A binder for this site on the HNH nuclease domain-containing protein from Streptomyces rubiginosohelvolus faces two kinds of chemistry side by side: aromatic and aliphatic side chains displayed mostly on helices, and a border of charged groups and exposed backbone. A 65-residue minibinder was edited against this surface. All structures and outcomes described here were computed, and none was tested by experiment.

Target sequence: MLFKDKILRFWEKVETSPDDCWVWTGAKYPGGYGCFWDGKKSVLSHRFYWEQINGVIPKGLELDHLCRNPACVNPQHIEAVTHRENVLRGRSPEIMRQHQLSKTHCLRGHPYDDENTHIRPANGERVCRACQALAKKRWRARQ

Starting binder sequence: NKRMLKKWRIIFRNLLEIFGRLGDTPEEIADDFIAFLVKQGADPKVLKEFIKTEMPKILEELKNQ

Computed backbone of the complex, before any changes:
Amino acid sequence: MLFKDKILRFWEKVETSPDDCWVWTGAKYPGGYGCFWDGKKSVLSHRFYWEQINGVIPKGLELDHLCRNPACVNPQHIEAVTHRENVLRGRSPEIMRQHQLSKTHCLRGHPYDDENTHIRPANGERVCRACQALAKKRWRARQ
Amino acid sequence: NKRMLKKWRIIFRNLLEIFGRLGDTPEEIADDFIAFLVKQGADPKVLKEFIKTEMPKILEELKNQ
């Protein structure tokens, strides 16, 4: 799952409120904390998003809701135990690498070059010819 | 609808922060968000208002930071 798709999918499960809480509307863990599938594992929704904004949380720390709403995912309503920023601030190198790759390559790693790219006239969508060929091969095998 | 536009403003600002740090231009981020809203079935009237009035205002705010 592309990082952009994760971020957009996260926002599909969020509703805003007048008190500036961002309330998670998806699955929840016991205790009312949001549960988010990051494409590999289930994680706390507020932790997932807090780390996108603030970077990696130090090992052994937990995030605390200042608003007292465990379903809130607004990072401005959330505090780390040790909030002084001695933590590593880098974004995950793999997330950055996959994000940049998605601009030039399909999910299976095929390049979107002139030979491999078809642009759909109706919506401008890039279509990977190699992936289309795999889909056609699967379709024929099922006939 | 005022609630939907408020939500879209919040989302767009957050996408600008996250993807701007990853090197995307504000224009790329705006286009991707518009495509997302279309895919989600956004009301065309509300979407046109957002594109015409809200997005340029937010992009101008970004320039003045």
């Amino acid at each position: 799952m592309l990082f952009k798709d994760k971020i957009l999918r996260f926002w599909e499960k969020v509703e805003t409120s007048p008190d500036d809480c961002w309330v998670w509307t998806g699955a929840k863990y016991p205790g009312g904390y949001g549960c988010f599938w990051d494409g590999k594992k289930s994680v706390l929704s507020h932790r997932f998003y807090w780390e996108q904004i603030n970077g990696v949380i130090p090992k052994g720390l937990e995030l605390d809701h200042l608003c007292r709403n465990p379903a809130c995912v607004n990072p401005q309503h959330i505090e780390a135990v040790t909030h002084r920023e001695n933590v590593l601030r880098g974004r995950s190198p793999e997330i950055m690498r996959q994000h940049q790759l998605s601009k030039t390559h399909c999910l299976r790693g095929h390049p979107y070059d002139d030979e491999n790219t078809h642009i759909r006239p109706a919506n401008g969508e890039r279509v990977c010819r190699a992936c289309q060929a795999l889909a056609k091969k699967r379709w024929r095998a099922r006939q | 609808n005022k609630r939907m536009l408020k939500k879209w403003r919040i989302i767009f600002r957050n996408l600008l922060e996250i993807f701007g740090r990853l090197g995307d231009t504000p224009e790329e981020i705006a286009d991707d968000f518009i495509a997302f809203l279309v895919k989600q079935g956004a009301d065309p009237k509300v979407l046109k208002e957002f594109i015409k009035t809200e997005m340029p205002k937010i992009l101008e705010e970004l320039k003045n930071q």

In the starting model, the binder's first helix laid Ile10, Ile11, Asn14, Leu15, Ile18, Phe19 and Leu22 across a target patch that included Phe3, Ile7, Leu8, Trp11, Trp22, Tyr49 and Ile53. Binder Lys7 and Arg21 made polar contacts at either end, while Asp32, Phe36 and Gln40 reached the target from the second helix. Each variant was made from, and compared with, the best design so far, termed the incumbent. Residues below belong to the binder unless assigned to the target.

Applied to the starting design, Phe19→Tyr and Arg21→Phe were predicted to disfavor binding strongly. Phe19 had rested against target Phe3, Lys4 and Ile7, and Arg21 had hydrogen-bonded to the backbone of target Ile53. The variant could not be placed reliably. Burying a hydroxyl and removing a hydrogen-bond donor were both plausible costs.

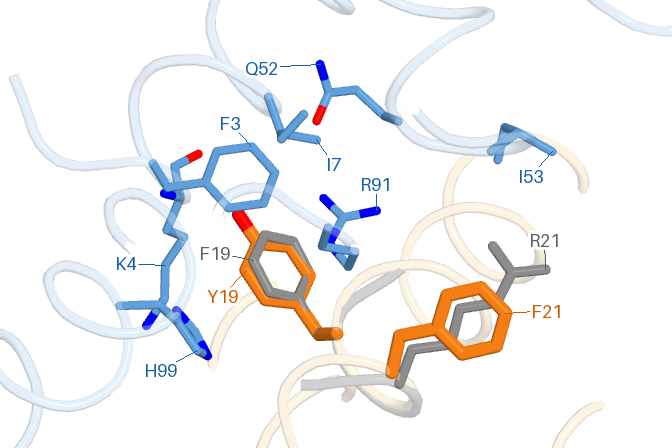
Phe19→Tyr and Arg21→Phe near target Phe3, Lys4, Ile7 and Ile53, with old side chains gray, new ones orange and target residues blue. Throughout, dashed lines are the polar contacts of just the one model drawn; the text counts only contacts that most of the models share.

Predicted binding strength for the Phe36→Asn variant was lower than for the incumbent. The ring on the second helix had spanned target Leu8 and Glu12, whereas asparagine reached only the leucine. The small polar side chain probably covered too little of this target helix.

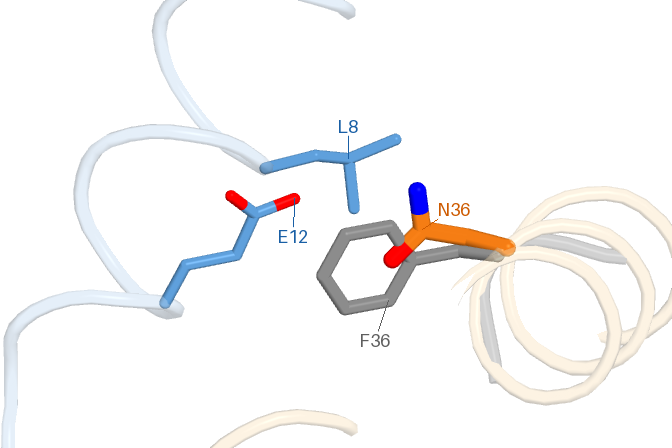
Phe36→Asn beside target Leu8 and Glu12.

The binder carrying Glu28→Trp fell far short of the incumbent in modelled binding. Glu28, on the second helix, had made no persistent contact with the target, and the variant had no dependable bound structure. The contacts did not explain the loss.

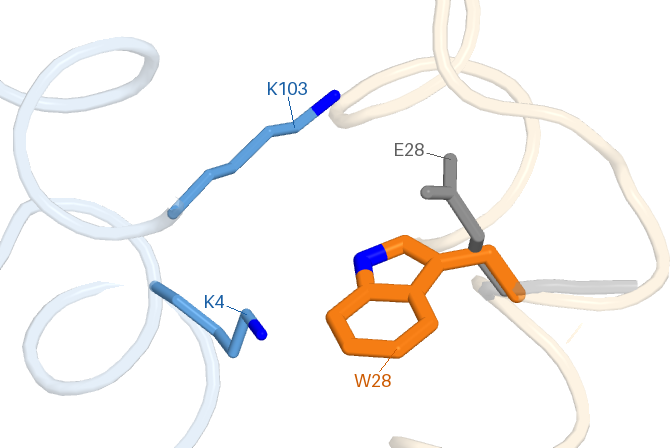
Glu28→Trp with target Lys4 and Lys103.

The binder was altered by Lys6→Arg and Asn14→Gln, and its predicted grip tightened. Lys6 had only grazed the target, but arginine hydrogen-bonded to target Thr16 and the backbone of target Ser17, and formed a salt bridge with target Asp20. Gln14 kept asparagine's contacts with target Trp11, Trp22 and Tyr49, including the hydrogen bond to the tyrosine, while Lys7 and Gln40 lost some packing. Arginine's broad guanidinium group suits a cluster of acceptors, although neither edit was tested alone. Both were carried forward.

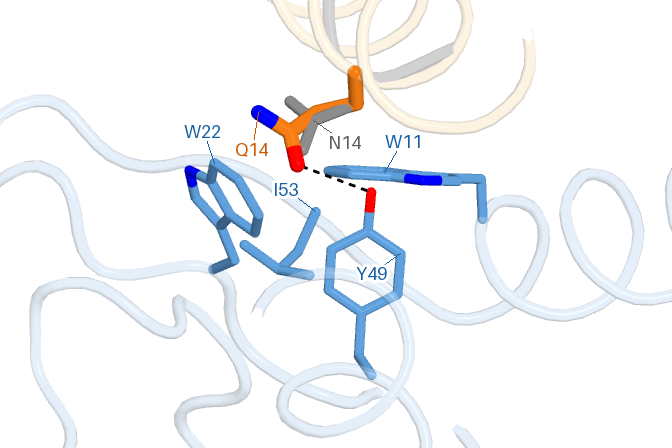
Asn14→Gln among target Trp11, Trp22, Tyr49 and Ile53.

For Arg6→Glu, Arg13→Glu and Gln14→Ile, the computed verdict on binding was strongly unfavorable. No credible complex emerged. Glutamate at position 6 would face the like charge of target Asp20, and isoleucine could not reproduce the hydrogen bond from Gln14 to target Tyr49. Arg13 had lacked a stable partner.

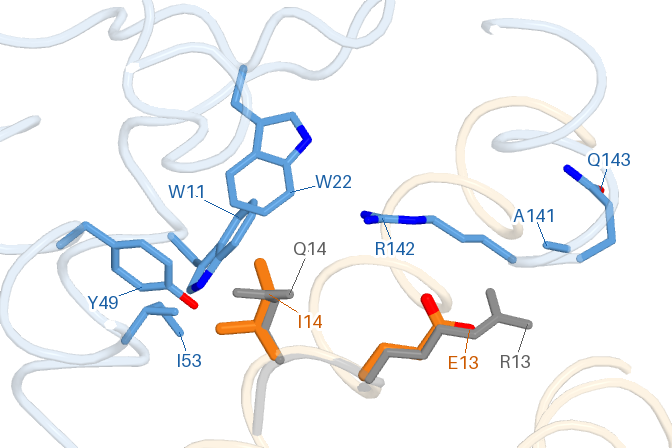
Gln14→Ile and Arg13→Glu with target Trp11, Trp22, Tyr49 and Arg142.

On Glu17→Ile, Asp32→Pro and Glu61→Arg, the prediction was much weaker binding. Asp32 had formed a salt bridge with target Lys4, Glu17 had only brushed target Ile53, and Glu61 had made no lasting contact. The variant's position was uncertain, but proline, which lacks a backbone amide hydrogen, may have disrupted the second helix.

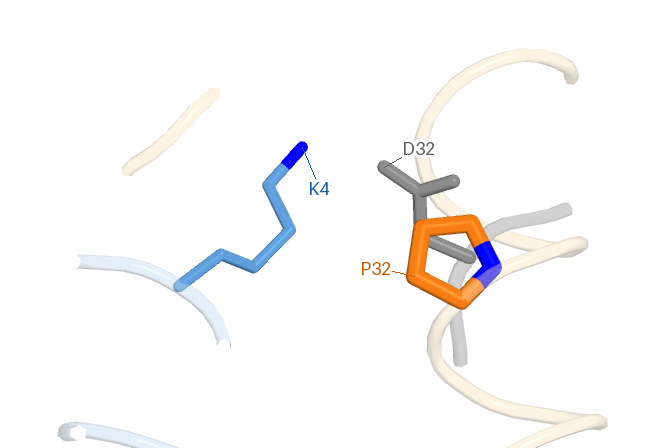
Asp32→Pro beside target Lys4.

Introduced into the incumbent, Lys7→His and Ile11→Met strongly disfavored predicted binding. Lys7 had hydrogen-bonded to the backbone of target Val14 and paired with target Glu15, while Ile11 had lain against target Trp11. No reliable arrangement was found for the variant. Histidine, shorter than lysine and mostly uncharged, would probably struggle to make the same polar contacts.

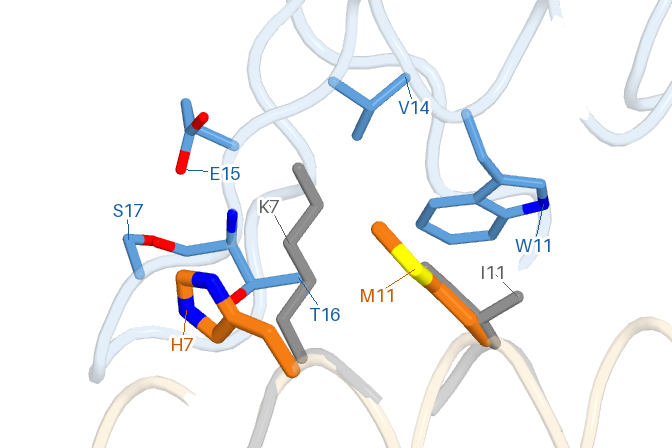
Lys7→His and Ile11→Met with target Trp11, Val14 and Glu15.

Computed binding strength for the Arg3→Ala variant was about level with the incumbent's. Neither side chain engaged the target consistently, suggesting that this position near the start of the first helix contributed little. Elsewhere, Lys7 and Gln40 regained packing, and Arg6 lost its salt bridge to target Asp20. The incumbent was retained.

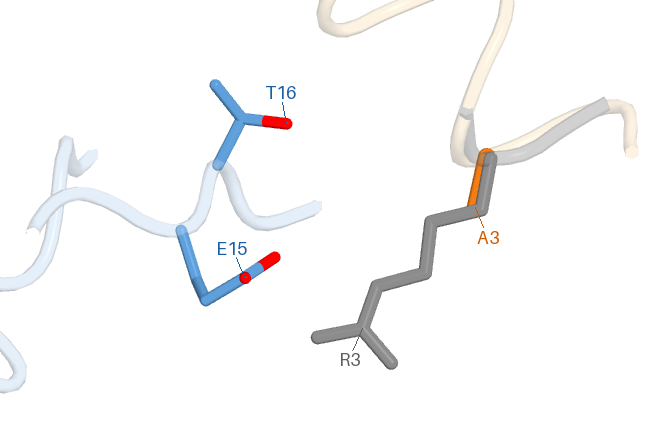
Arg3→Ala near target Glu15 and Thr16.

With Leu22→Ile, the binder outperformed the incumbent in predicted binding. Leucine, at the end of the first helix, had touched only target Phe3, while isoleucine also met target Lys4. Arg21 gained a hydrogen bond to the backbone of target Gln52, and Lys7 and Gln40 gained packing as Ile18 and Asp32 lost some. Branching closer to the backbone may have let the helix sit more favorably along its length. This variant became the incumbent.

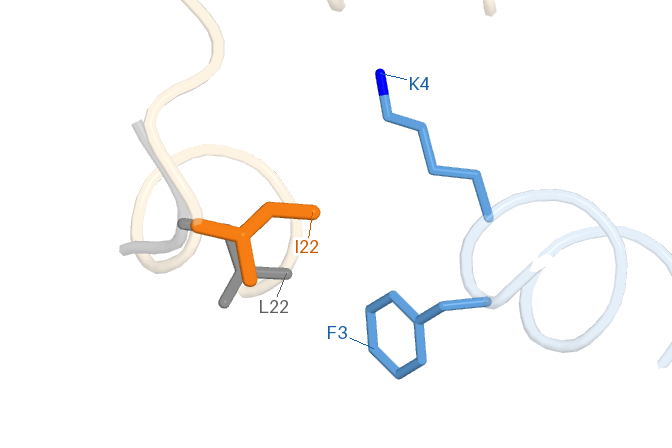
Leu22→Ile beside target Phe3 and Lys4.

The edits Gln14→Ser, Arg21→Lys and Asp24→Glu greatly loosened the modelled grip. Serine kept the hydrogen bond to target Tyr49 but no longer reached target Trp11 or Trp22. Lys21 preserved the backbone hydrogen bonds, though it lay near the like charge of target Arg142, and Glu24 preserved the loop's salt bridge to target Lys4. Uncovering the tryptophans was a likely cost that new packing by Glu17 and Ile18 did not offset, but the edits were not separated.

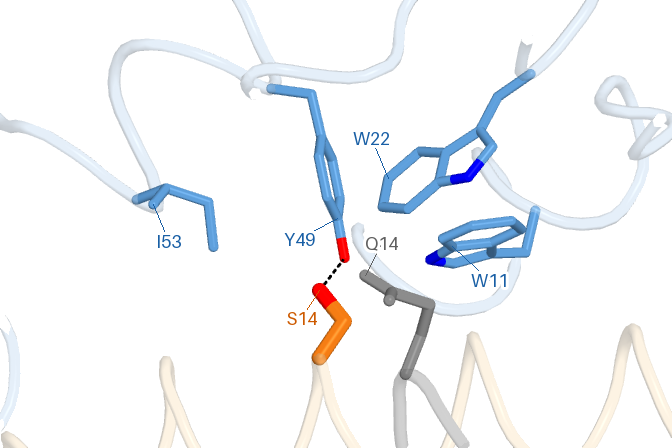
Gln14→Ser among target Trp11, Trp22, Tyr49 and Ile53.

For Ile18→Phe, Phe19→Tyr and Arg21→Ser, the predicted effect on binding was highly unfavorable. Ile18 had fitted among target Phe3, Tyr49 and Ile53, where a ring might be too bulky. Tyrosine again added a hydroxyl to a largely nonpolar contact, and serine was probably too short to reach the target backbone. Without a trustworthy complex, these explanations remained tentative.

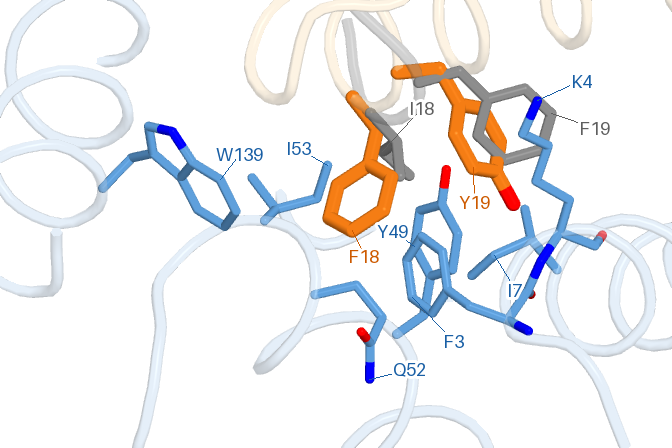
Ile18→Phe and Phe19→Tyr with target Phe3, Ile7, Tyr49 and Ile53.

Expected binding strength for the Arg21→Glu variant was far below the incumbent's. Arginine had donated hydrogen bonds to the backbone of target Gln52 and Ile53 and leaned against target Trp139. Glutamate kept none of this and only skimmed target Arg142. Backbone carbonyls at the end of a helix favor donors and positive charge, which probably explains why this single edit cost so much.

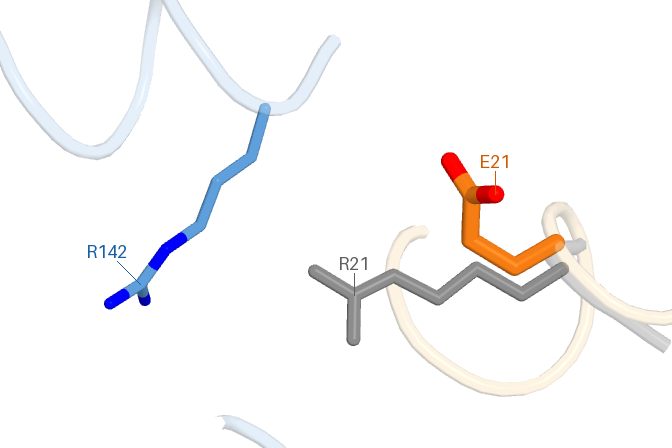
Arg21→Glu near target Arg142.

The binder bearing Ile18→Phe, Phe19→Glu and Glu61→Asp was predicted to underperform the incumbent by a wide margin. Its placement was unresolved. Besides possible crowding at position 18, a carboxylate replacing Phe19 would have to shed water beside target Phe3 and Ile7. Glu61, on the third helix, had touched target Pro121, and its share in the loss was unknown.

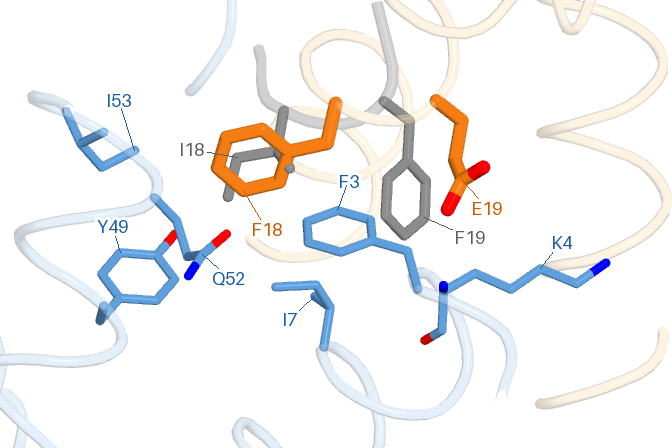
Ile18→Phe and Phe19→Glu with target Phe3, Lys4, Ile7 and Tyr49.

The binder was changed by Arg6→Met and Arg13→Lys, and its computed grip loosened. Methionine made no sustained contact where arginine had engaged target Ser17 and Asp20. Lys13 gave up a contact with the like-charged target Arg120, and Ile22 lost touch with target Lys4. Disengagement of position 6 from the polar border seemed the likelier cause, though it was not isolated.

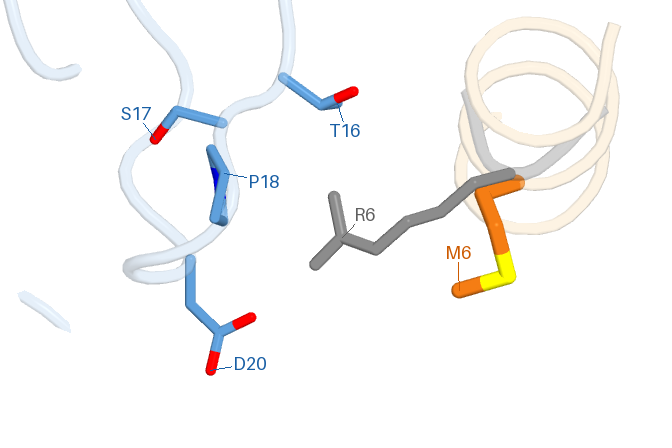
Arg6→Met beside target Thr16, Ser17, Pro18 and Asp20.

For Lys7→Gln, Arg9→Glu and Leu15→Met, the modelled verdict was strongly unfavorable. The variant gave no well-defined complex. Neutral glutamine could not retain the salt bridge from Lys7 to target Glu15, and flexible methionine might have fitted target Leu8 less well than Leu15 had. Arg9 had made only glancing contact with target Asn123.

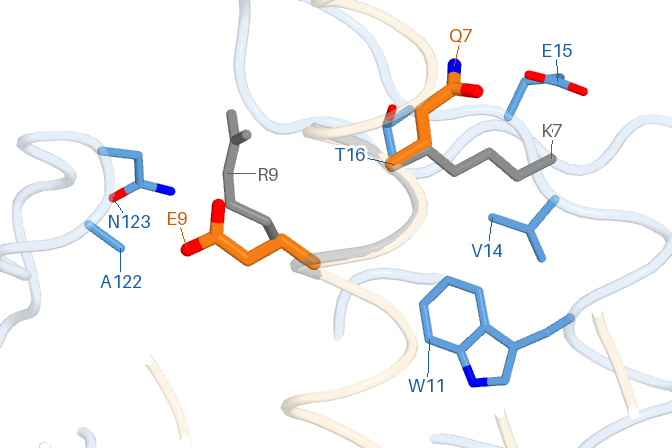
Lys7→Gln and Arg9→Glu with target Val14, Glu15, Thr16 and Asn123.

On Ile18→Arg, Phe36→Tyr and Lys57→Thr, the call was much poorer predicted binding. No convincing bound arrangement was obtained. Arginine would bring a charge among target Phe3, Tyr49 and Ile53, the most evident mismatch. A cost from the added hydroxyl near target Leu8 and Glu12 could not be excluded, and Lys57 had had no regular target partner.

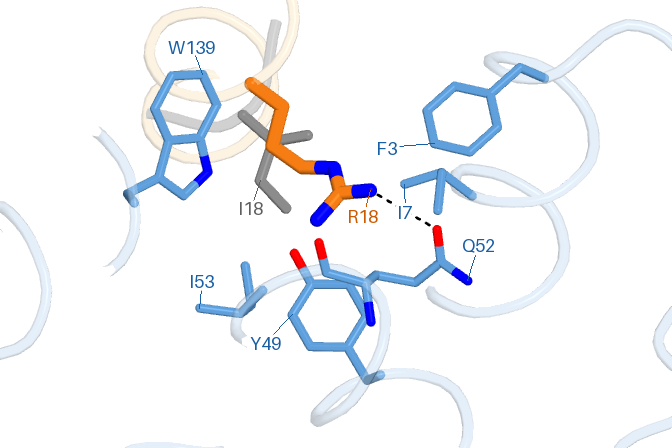
Ile18→Arg among target Phe3, Ile7, Tyr49 and Ile53.

Applied together, Arg3→Ala, Asp32→Val and Ala35→Asp favored predicted binding. Val32 exchanged the salt bridge to target Lys4 for marginal contact with target Leu8, and Ile22 also lost contact with that lysine. Positions 3 and 35 had no steady partners before or after, so the contacts did not account for the gain. Arg3→Ala had been neutral in an earlier background, which pointed tentatively to the second-helix edits. All three were carried forward.

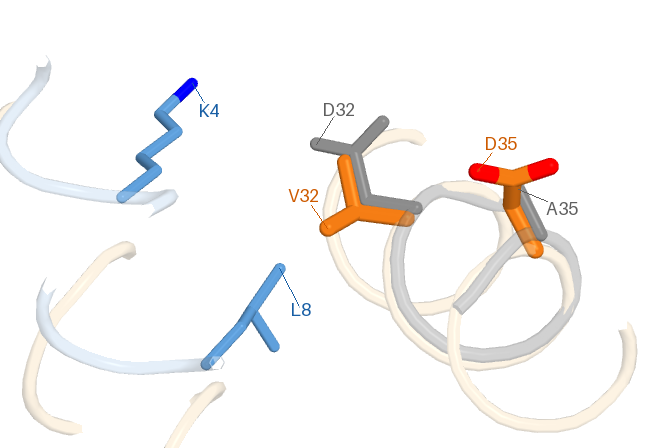
Asp32→Val and Ala35→Asp near target Lys4 and Leu8.

Predicted binding strength for the Ile10→Arg variant was lower than for the incumbent. Isoleucine had nestled against target Thr16 and Trp22. Arginine kept the tryptophan contact and paired with target Asp20, while Arg6 lost its bonds to target Ser17 and Asp20. The two arginines, a helical turn apart, may have competed for one site, so that the new salt bridge merely replaced an existing one.

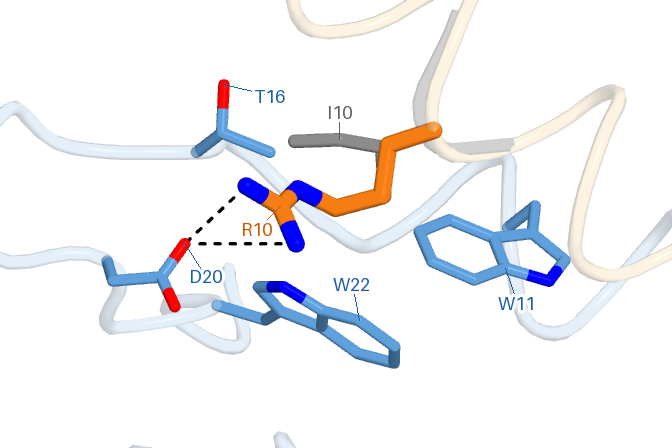
Ile10→Arg with target Trp11, Thr16, Asp20 and Trp22.

The binder carrying Ile11→Met roughly matched the incumbent in computed binding. Both side chains lay against target Trp11, whose broad ring apparently accepted either shape. Arg6 traded its polar bonds for packing against target Thr16, Ser17 and Pro18. The result suggested that histidine had been the main liability in the earlier Lys7→His and Ile11→Met pair, although the background had since changed. The edit was not kept.

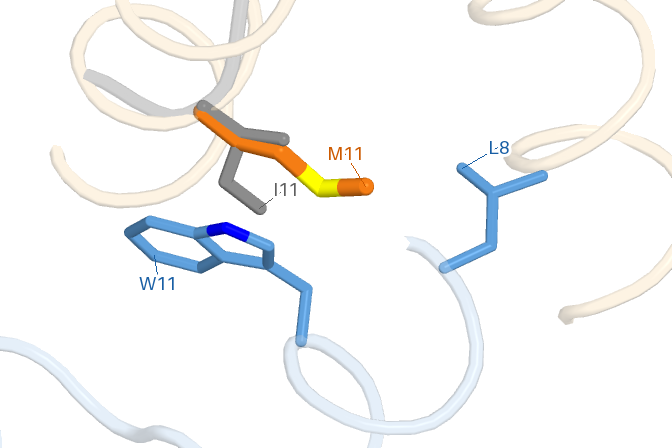
Ile11→Met beside target Leu8 and Trp11.

The best design overall combined Arg3→Ala, Lys6→Arg, Asn14→Gln, Leu22→Ile, Asp32→Val and Ala35→Asp. It was predicted to bind far better than the starting design, and its interface was modelled with confidence.

Final binder sequence: NKAMLRKWRIIFRQLLEIFGRIGDTPEEIADVFIDFLVKQGADPKVLKEFIKTEMPKILEELKNQ

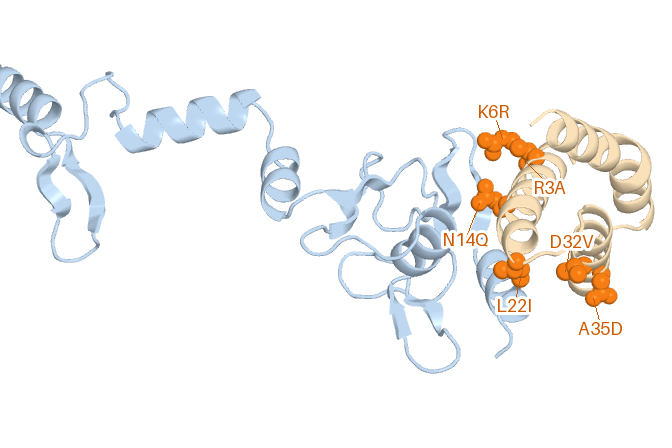
The final complex, with the target pale blue, the binder pale orange and side chains that differ from the start as orange spheres.

The predictions favored a first helix with a continuous nonpolar face: Ile10 against target Trp22, isoleucine or methionine at position 11 against target Trp11, Leu15 against target Leu8, and Ile18, Phe19 and Ile22 around target Phe3. Within that face, position 14 appeared best served by an amide able both to cover target Trp11 and Trp22 and to hydrogen-bond to target Tyr49. On the second helix, phenylalanine was preferred to asparagine at position 36, and Gln40 hydrogen-bonded to target Glu12. The salt bridge from position 32 was dispensable in a design where Asp24 paired with target Lys4.

The predictions also favored long, positively charged donors at both ends of the nonpolar face, with Arg6 and Lys7 along the target stretch from Val14 to Asp20, and Arg21 at the backbone of target Gln52 and Ile53. Single edits argued against glutamate at position 21, arginine at position 10 and, for unexplained reasons, tryptophan at position 28. Combined edits argued, less specifically, against removing the positive charge at position 6 or 7, losing the amide at position 14, adding bulk or charge at positions 18 and 19, and placing proline in the second helix.